The target is a putative pre-16S rRNA nuclease from Actinomycetota, possibly just one domain of it. The site combines a helical surface with neighbouring strands and loops, and the binder is a 63-residue minibinder that meets it with two helices.

Target sequence: MRSLGIDLGSKRVGVAMSDSSGTIASPLTVIVRGPNRAQDHKKIQQLIDEYEVDCVVVGMPISMSGKLGTAANSAQDEISEMRNTLTVPIYSYDERLTSKTANDSMIMANMKAQARRRIVDKIAAAVMLQGWLDHADRKKS

Starting binder: QRKKERKRKELRRFMRFLRELAEEVEELLEDDDDGDDEEDRRFILKIMKFIVEEMERIMKLLQ

The two are predicted to dock like this:
Amino acid sequence: MRSLGIDLGSKRVGVAMSDSSGTIASPLTVIVRGPNRAQDHKKIQQLIDEYEVDCVVVGMPISMSGKLGTAANSAQDEISEMRNTLTVPIYSYDERLTSKTANDSMIMANMKAQARRRIVDKIAAAVMLQGWLDHADRKKS
Amino acid sequence: QRKKERKRKELRRFMRFLRELAEEVEELLEDDDDGDDEEDRRFILKIMKFIVEEMERIMKLLQ
Repeated sequence: MRSLGIDLGSKRVGVAMSDSSGTIASPLTVIVRGPNRAQDHKKIQQLIDEYEVDCVVVGMPISMSGKLGTAANSAQDEISEMRNTLTVPIYSYDERLTSKTANDSMIMANMKAQARRRIVDKIAAAVMLQGWLDHADRKKS
Repeated sequence: QRKKERKRKELRRFMRFLRELAEEVEELLEDDDDGDDEEDRRFILKIMKFIVEEMERIMKLLQ
């Protein structure tokens, strides 16, 4: 079962992909945000078609316990839009379950060096997706 | 079998991506002569640890 990991950033969307058996997550690409979300989601759908992806996993920033603010609400809205347009199931994954590395990536978000930012963008989705692949209860119903 | 060979080819492609990413991360570590940002260095080393762990997973699958 091939999965596509999505890290919803404000300027960029990080993309990772699993192998066909769902064992290894690897960085795939970064989508630079276009003029609207529909164009970003069309690019995601193109990847789904090209690699024959079976499902999408979207990382959810920060737990609901007190830091669930504007960023988490915006991610929920975008996930709802993706459910209306993408042709495969979409799961959300609480990044706190692998969260130390994902939170570190968000802390590094104000790094000045552009090269460092490119590295973080490539990895955040892969770290999230690998956590989801490794988690015993990964297809929560 | 053809499915097994396609999977091994895919794993070798992932290994190549990780090796290239590791090289980019090593360049970031060498470029930290500013020396005053231990949080950045510690975070970059965690990134390298993740890459190495993924490479080890792939090597086990290719065995």

All structures are models, and computation, not experiment, decides whether binding goes up, down or nowhere. Each candidate is compared with the reference, the best design so far. Mutations are always in the binder, and the residues they contact are the target's.

The first candidate is K46N+E54V. Binder K46 has no steady contact, while E54 lies against target Q130. Predicted affinity falls, and no reliable pose emerges. Valine may be a poor neighbour for the polar Q130, but either mutation could be responsible.

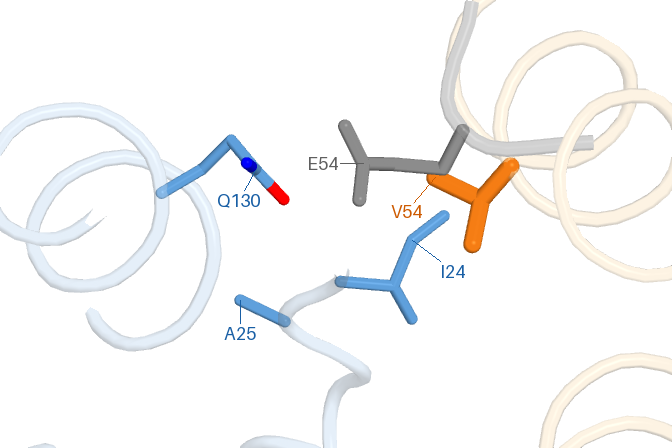
E54V near target I24, A25 and Q130, with the old side chain gray, the new one orange and target residues blue. Each close-up shows one of several predicted models, with close polar atoms joined by dashes; the text follows the consensus of the predictions, so the two can differ.

In M15L+I47Y+K49R, only I47 starts out engaged, resting on target I119 and I123. The combination is predicted to boost binding greatly and becomes the reference. Y47 lies across V120, I123 and A124, while L15 and R49 make no lasting contact. Binder F17 also reaches P27, though E24 loses its salt bridge to K122. A larger ring covering this hydrophobic patch is the likeliest explanation, although the tyrosine is never tested alone.

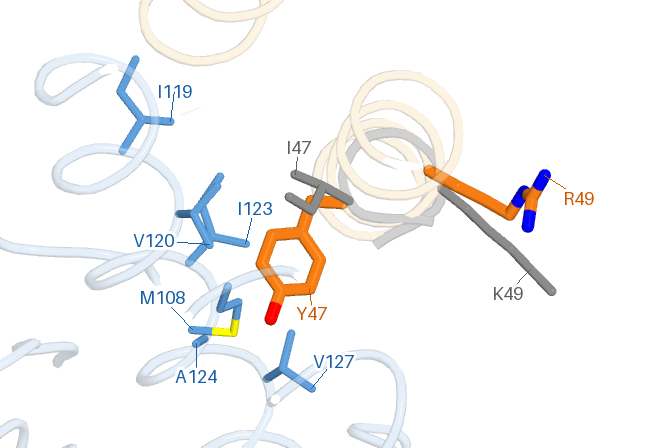
I47Y and K49R, with target M108, I119, V120, I123, A124 and V127.

Next is K7H+E24M+I58L. Binder K7 hydrogen-bonds to target S21, E24 grazes I119, and I58 sits on I24. Predicted affinity falls sharply, leaving no trustworthy pose. A lost hydrogen bond or a poorer fit against I24 could contribute.

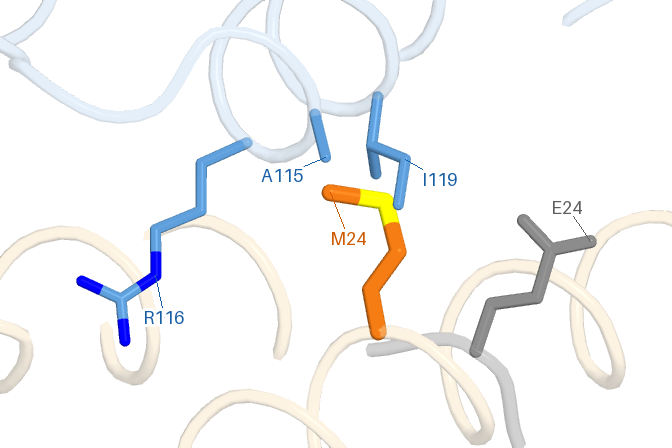
E24M laid onto the earlier pose, near target A115, R116 and I119.

E10D+L11I+E39L alters E10, which pairs with target R2 and hydrogen-bonds to S20, along with L11 on D19 and E39 on I107. It is predicted to impair binding. The pose shifts: D10 keeps the salt bridge, but I11 lets go of D19 and L39 moves to Q114. Binder F14 loses S18 and D19, so looser packing on this loop may be the cost.

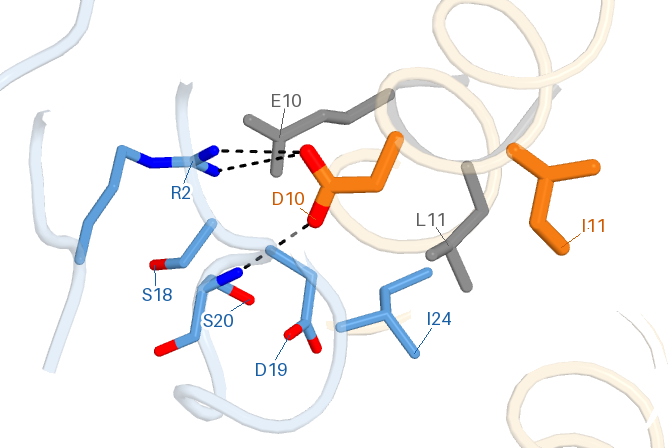
E10D and L11I, with target R2, S18, D19, S20 and I24.

K7N+D40K replaces the lysine bonded to target S21 and an aspartate that just brushes I107 and M111. Predicted affinity rises, and both mutations are carried forward. N7 hydrogen-bonds to S20, and K40 leans on I107 despite the like charge of nearby target R116. Binder D31 gains a salt bridge to R116 and L11 reaches I24, so the benefit may be partly indirect.

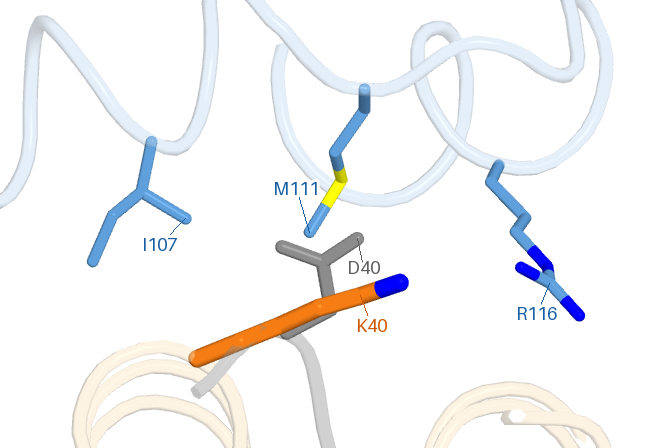
D40K beside target I107, M111 and R116.

With E54D+R57Q, both side chains get shorter. Binder E54 touches target Q130, and R57 lies along I24 and Q130 while pairing with D134. This is predicted to diminish binding severely, and the model finds no convincing pose. Glutamine cannot form that salt bridge, and aspartate may fall short of Q130.

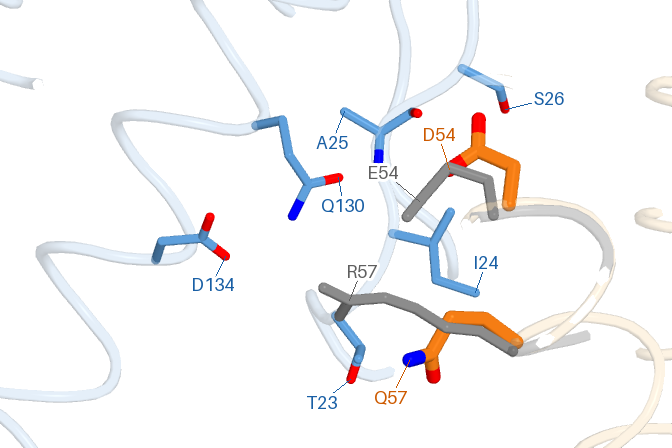
R57Q and E54D, with target T23, I24, A25, S26, Q130 and D134.

E24K+R57K swaps the same arginine, together with the glutamate resting on target I119. Predicted affinity drops steeply, again without a dependable pose. Lysine keeps the charge at 57 but lacks arginine's flat, hydrogen-bonding tip. Alternatively, K24 may be repelled by target R116 and K122.

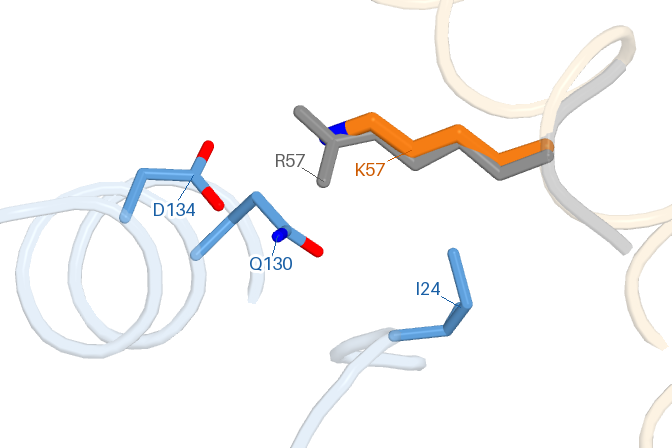
R57K near target I24, Q130 and D134.

L21T+E24A+L28M runs along the first helix, where L21 contacts target P27 and I123, E24 contacts I119, and L28 contacts R116. The set is predicted to impair binding heavily. In a shifted pose, T21 hardly reaches I123, A24 has no steady partner, and M28 lands on M111. The smaller side chains probably leave the hydrophobic surface underfilled.

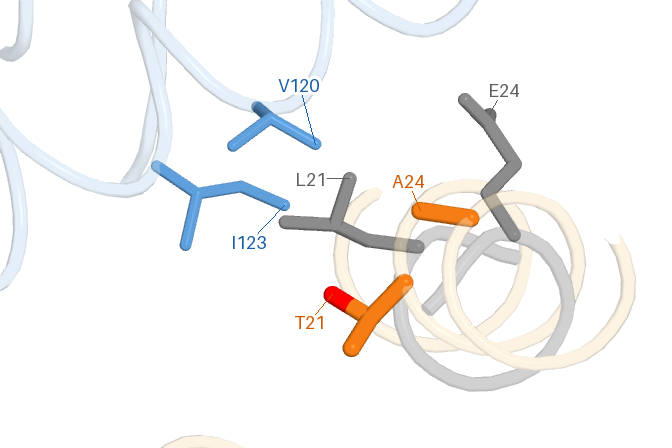
L21T and E24A near target V120 and I123, with the old binder laid onto the new pose.

Then comes F14Q+L18E+L21Y. Binder F14 spreads over target M17, S18, D19, I24 and S26, L18 skims S26 and P27, and L21 sits between P27 and I123. Predicted affinity falls a long way, and no clear pose results. Two hydrophobic side chains turn polar and another grows bulkier, any of which could spoil the packing.

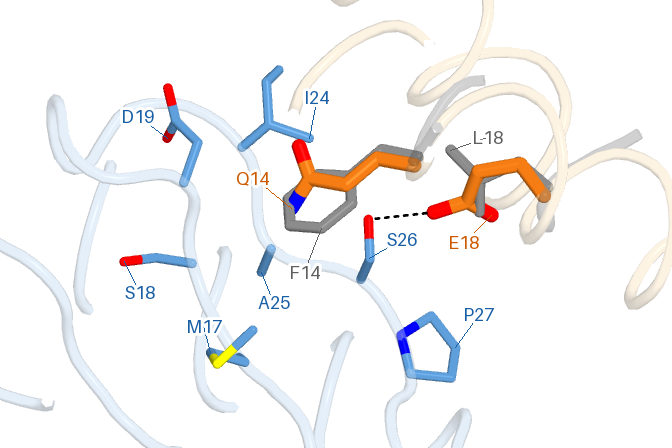
F14Q and L18E, with target M17, S18, D19, I24, A25, S26 and P27.

F43Y+K46Y+F50D targets the second helix. F43 covers target D104, I107, M108, M111 and V120, K46 now bonds to the S99 backbone and pairs with D104, and F50 covers A126, V127 and Q130. Binding is predicted to diminish drastically, with no credible pose. Putting a carboxylate on a largely nonpolar patch is an obvious suspect, as is losing the salt bridge.

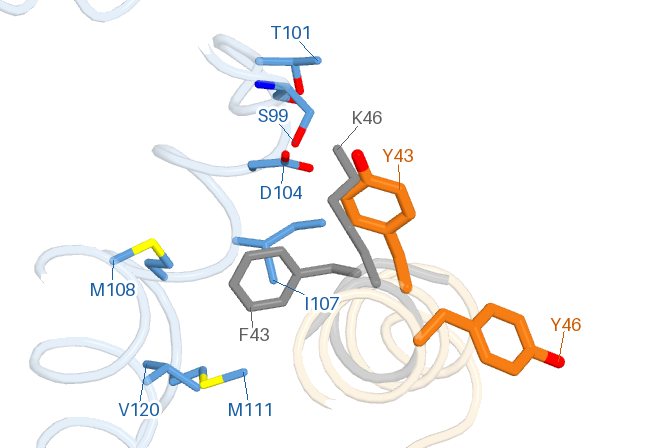
F43Y and K46Y laid onto the earlier pose, with target S99, T101, D104, I107, M108, M111 and V120.

L28M+F43M+E54Q changes the leucine on target R116, the phenylalanine around M108 and the glutamate on Q130. It is predicted to improve binding and takes over as the reference. M28 extends to I119 and V120, while M43 keeps D104, I107 and M108. Q54 hydrogen-bonds to Q130 and the A25 backbone, plausibly because an amide can donate where a carboxylate cannot. The credit is shared, and L28M has already appeared in a poorer candidate.

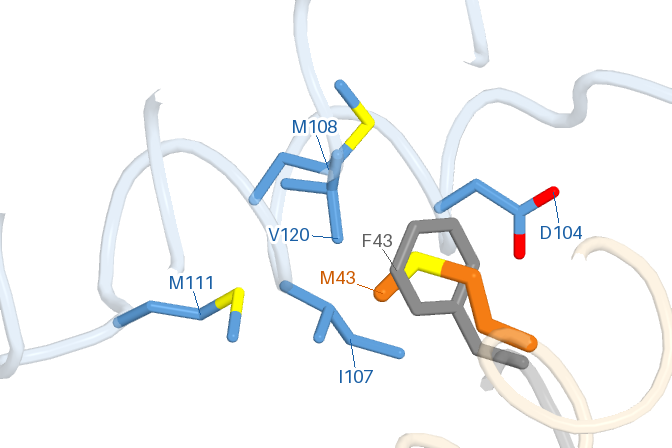
F43M among target D104, I107, M108, M111 and V120.

In K3P+F17T+E39P, binder K3 is free of the target, F17 rests on P27, and E39 hydrogen-bonds to N103. Predicted affinity is about level, so the reference stands. P3 remains out of contact, T17 only brushes S26 and P27, and P39 grazes I107. The ring and the hydrogen bond both seem dispensable.

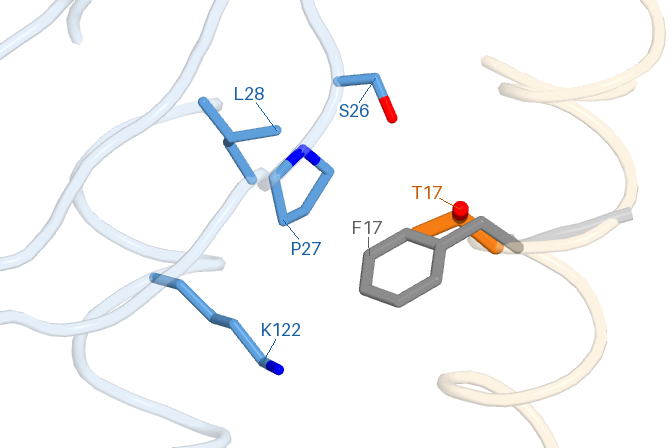
F17T near target S26, P27, L28 and K122.

E10Q+F17D neutralizes the partner of target R2 and again removes the ring from P27. Predicted binding hardly changes, and neither mutation is kept. Q10 hydrogen-bonds to R2 and retains D19 and the S20 backbone, while D17 has no steady contact. A neutral group apparently serves about as well as the salt bridge.

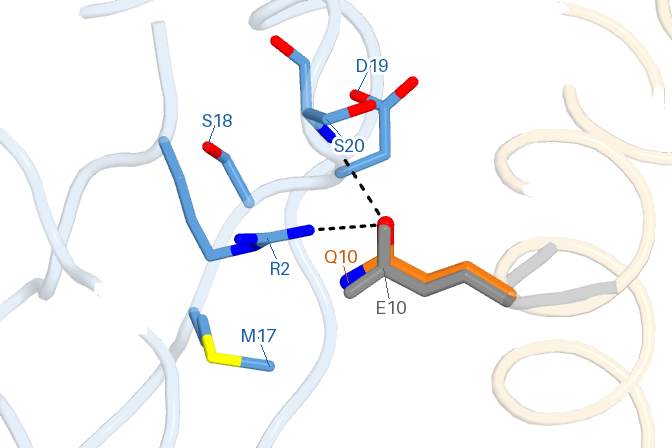
E10Q with target R2, M17, S18, D19 and S20.

E10D+K40G+K46A shortens that same glutamate, the lysine on target I107 and the lysine holding S99 and D104. Here predicted affinity falls. D10 preserves the glutamate's contacts, but G40 scarcely meets the target and A46 disengages. That points toward the lysines, and glycine may also weaken the helix.

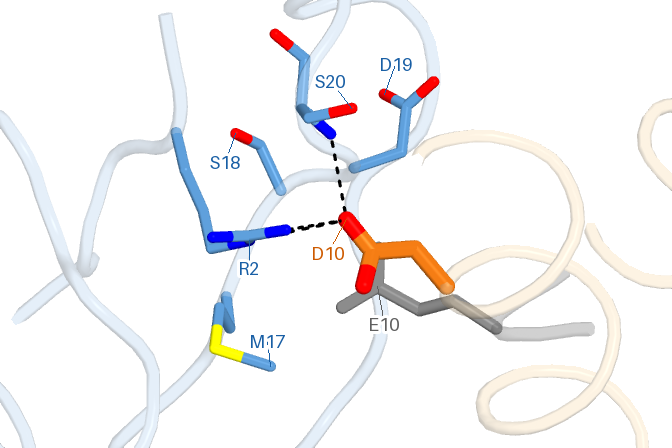
E10D with target R2, M17, S18, D19 and S20.

D36G+I51T changes a binder loop residue with no stable contact and an isoleucine at the fringe of target I123. The pair is predicted to impair binding severely and yields no reliable pose. The contacts do not explain this, though I51 might support the binder's own core.

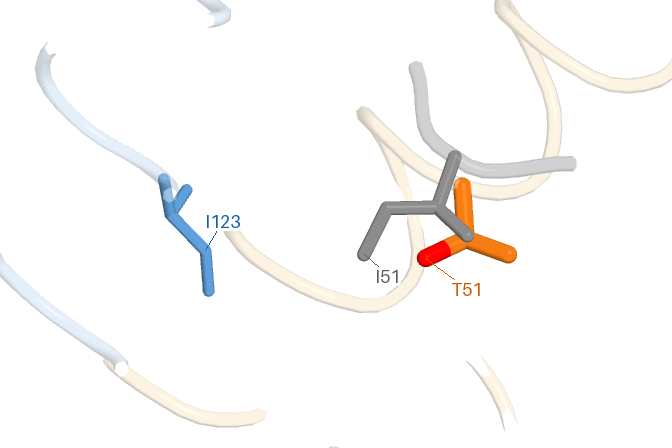
I51T beside target I123.

For E10T+L18N+V25L, the starting points are E10 on target R2, D19 and S20, L18 on P27, and V25 lightly touching I119 and I123. Predicted affinity holds roughly steady, and the reference is retained. T10 keeps only D19, N18 hydrogen-bonds to S26, and L25 settles on I123, while binder M28 loses I119 and V120. Gains and losses may cancel.

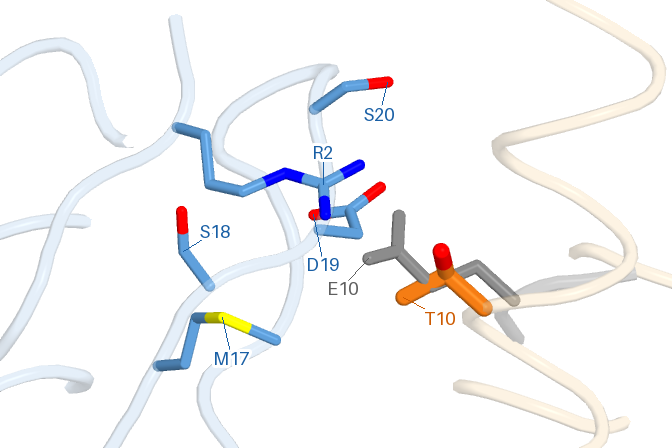
E10T with target R2, M17, S18, D19 and S20.

F17L+E39K+F50Y revisits the residues on target P27, on N103, and on A126, V127 and Q130. It is predicted to diminish binding. L17 and K39 make only glancing contacts. Y50 keeps its packing and adds a hydrogen bond to the A126 backbone, but binder Y47 loses V127. Since 17 and 39 tolerated other changes, the hydroxyl may be unsettling the packing, although lysine's charge at 39 could also matter.

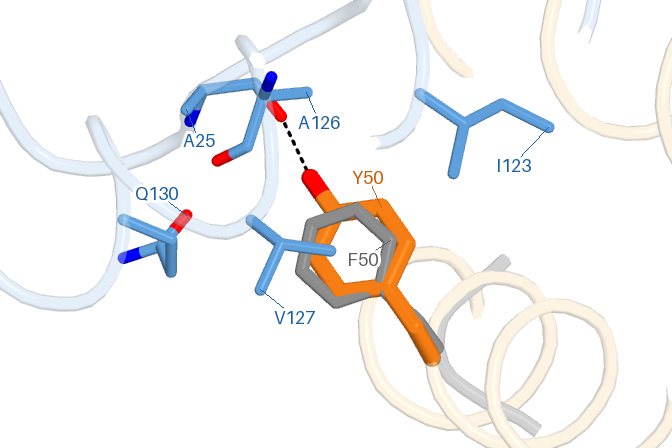
F50Y with target A25, I123, A126, V127 and Q130.

E10I+K46L+I58A removes the salt bridges to target R2 and D104 and trims the side chain on I24. Predicted affinity plunges, and the pose moves. I10 keeps only D19, L46 lies on D104, I107 and M108, and A58 barely reaches I24. As E10T was tolerated in another combination, positions 46 and 58 look the likelier causes.

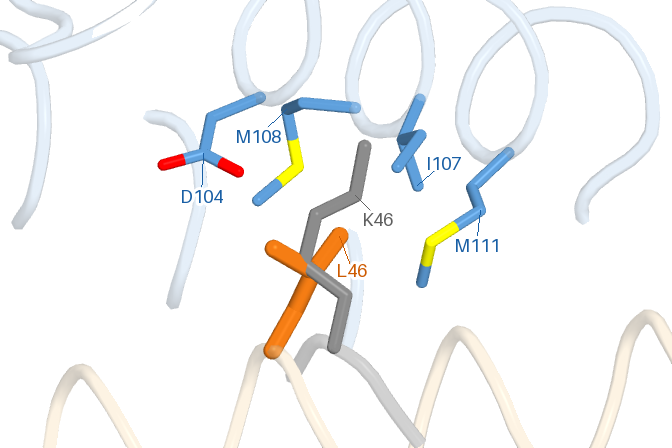
K46L near target D104, I107, M108 and M111, with the old binder laid onto the new pose.

The best design overall combines M15L+I47Y+K49R, K7N+D40K and L28M+F43M+E54Q. Its predicted affinity is far above that of the starting binder, and its interface is modelled with confidence.

Final binder: QRKKERNRKELRRFLRFLRELAEEVEEMLEDDDDGDDEEKRRMILKYMRFIVEQMERIMKLLQ

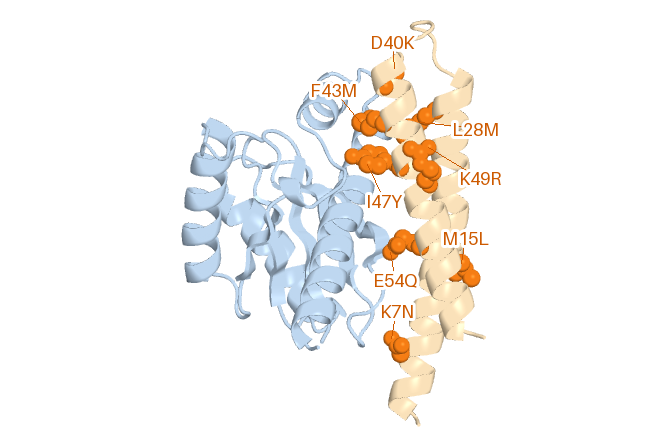
The final complex, with the target pale blue, the binder pale orange and side chains that differ from the start as orange spheres.

For this target, the predictions favor generous hydrophobic cover from I119 to V127, supplied by binder L21, M28, Y47 and F50. They also favor M43 on target I107 and M108, F14 on the stretch from M17 to S26, and L11 and I58 on I24. Around that core, the preferred polar groups are binder K46 for target D104, R57 for D134, and a glutamine at 54 for Q130 and the A25 backbone. N7 and K40 belong to a favorable pair as well. Binder positions 10, 17 and 39 are more forgiving.

The changes to avoid are shrinking binder 21 or 58, making 14, 50 or 51 more polar, and replacing K46 or R57. Each occurs only in candidates with lower predicted affinity, but always alongside other mutations, so the role of any single position remains an inference.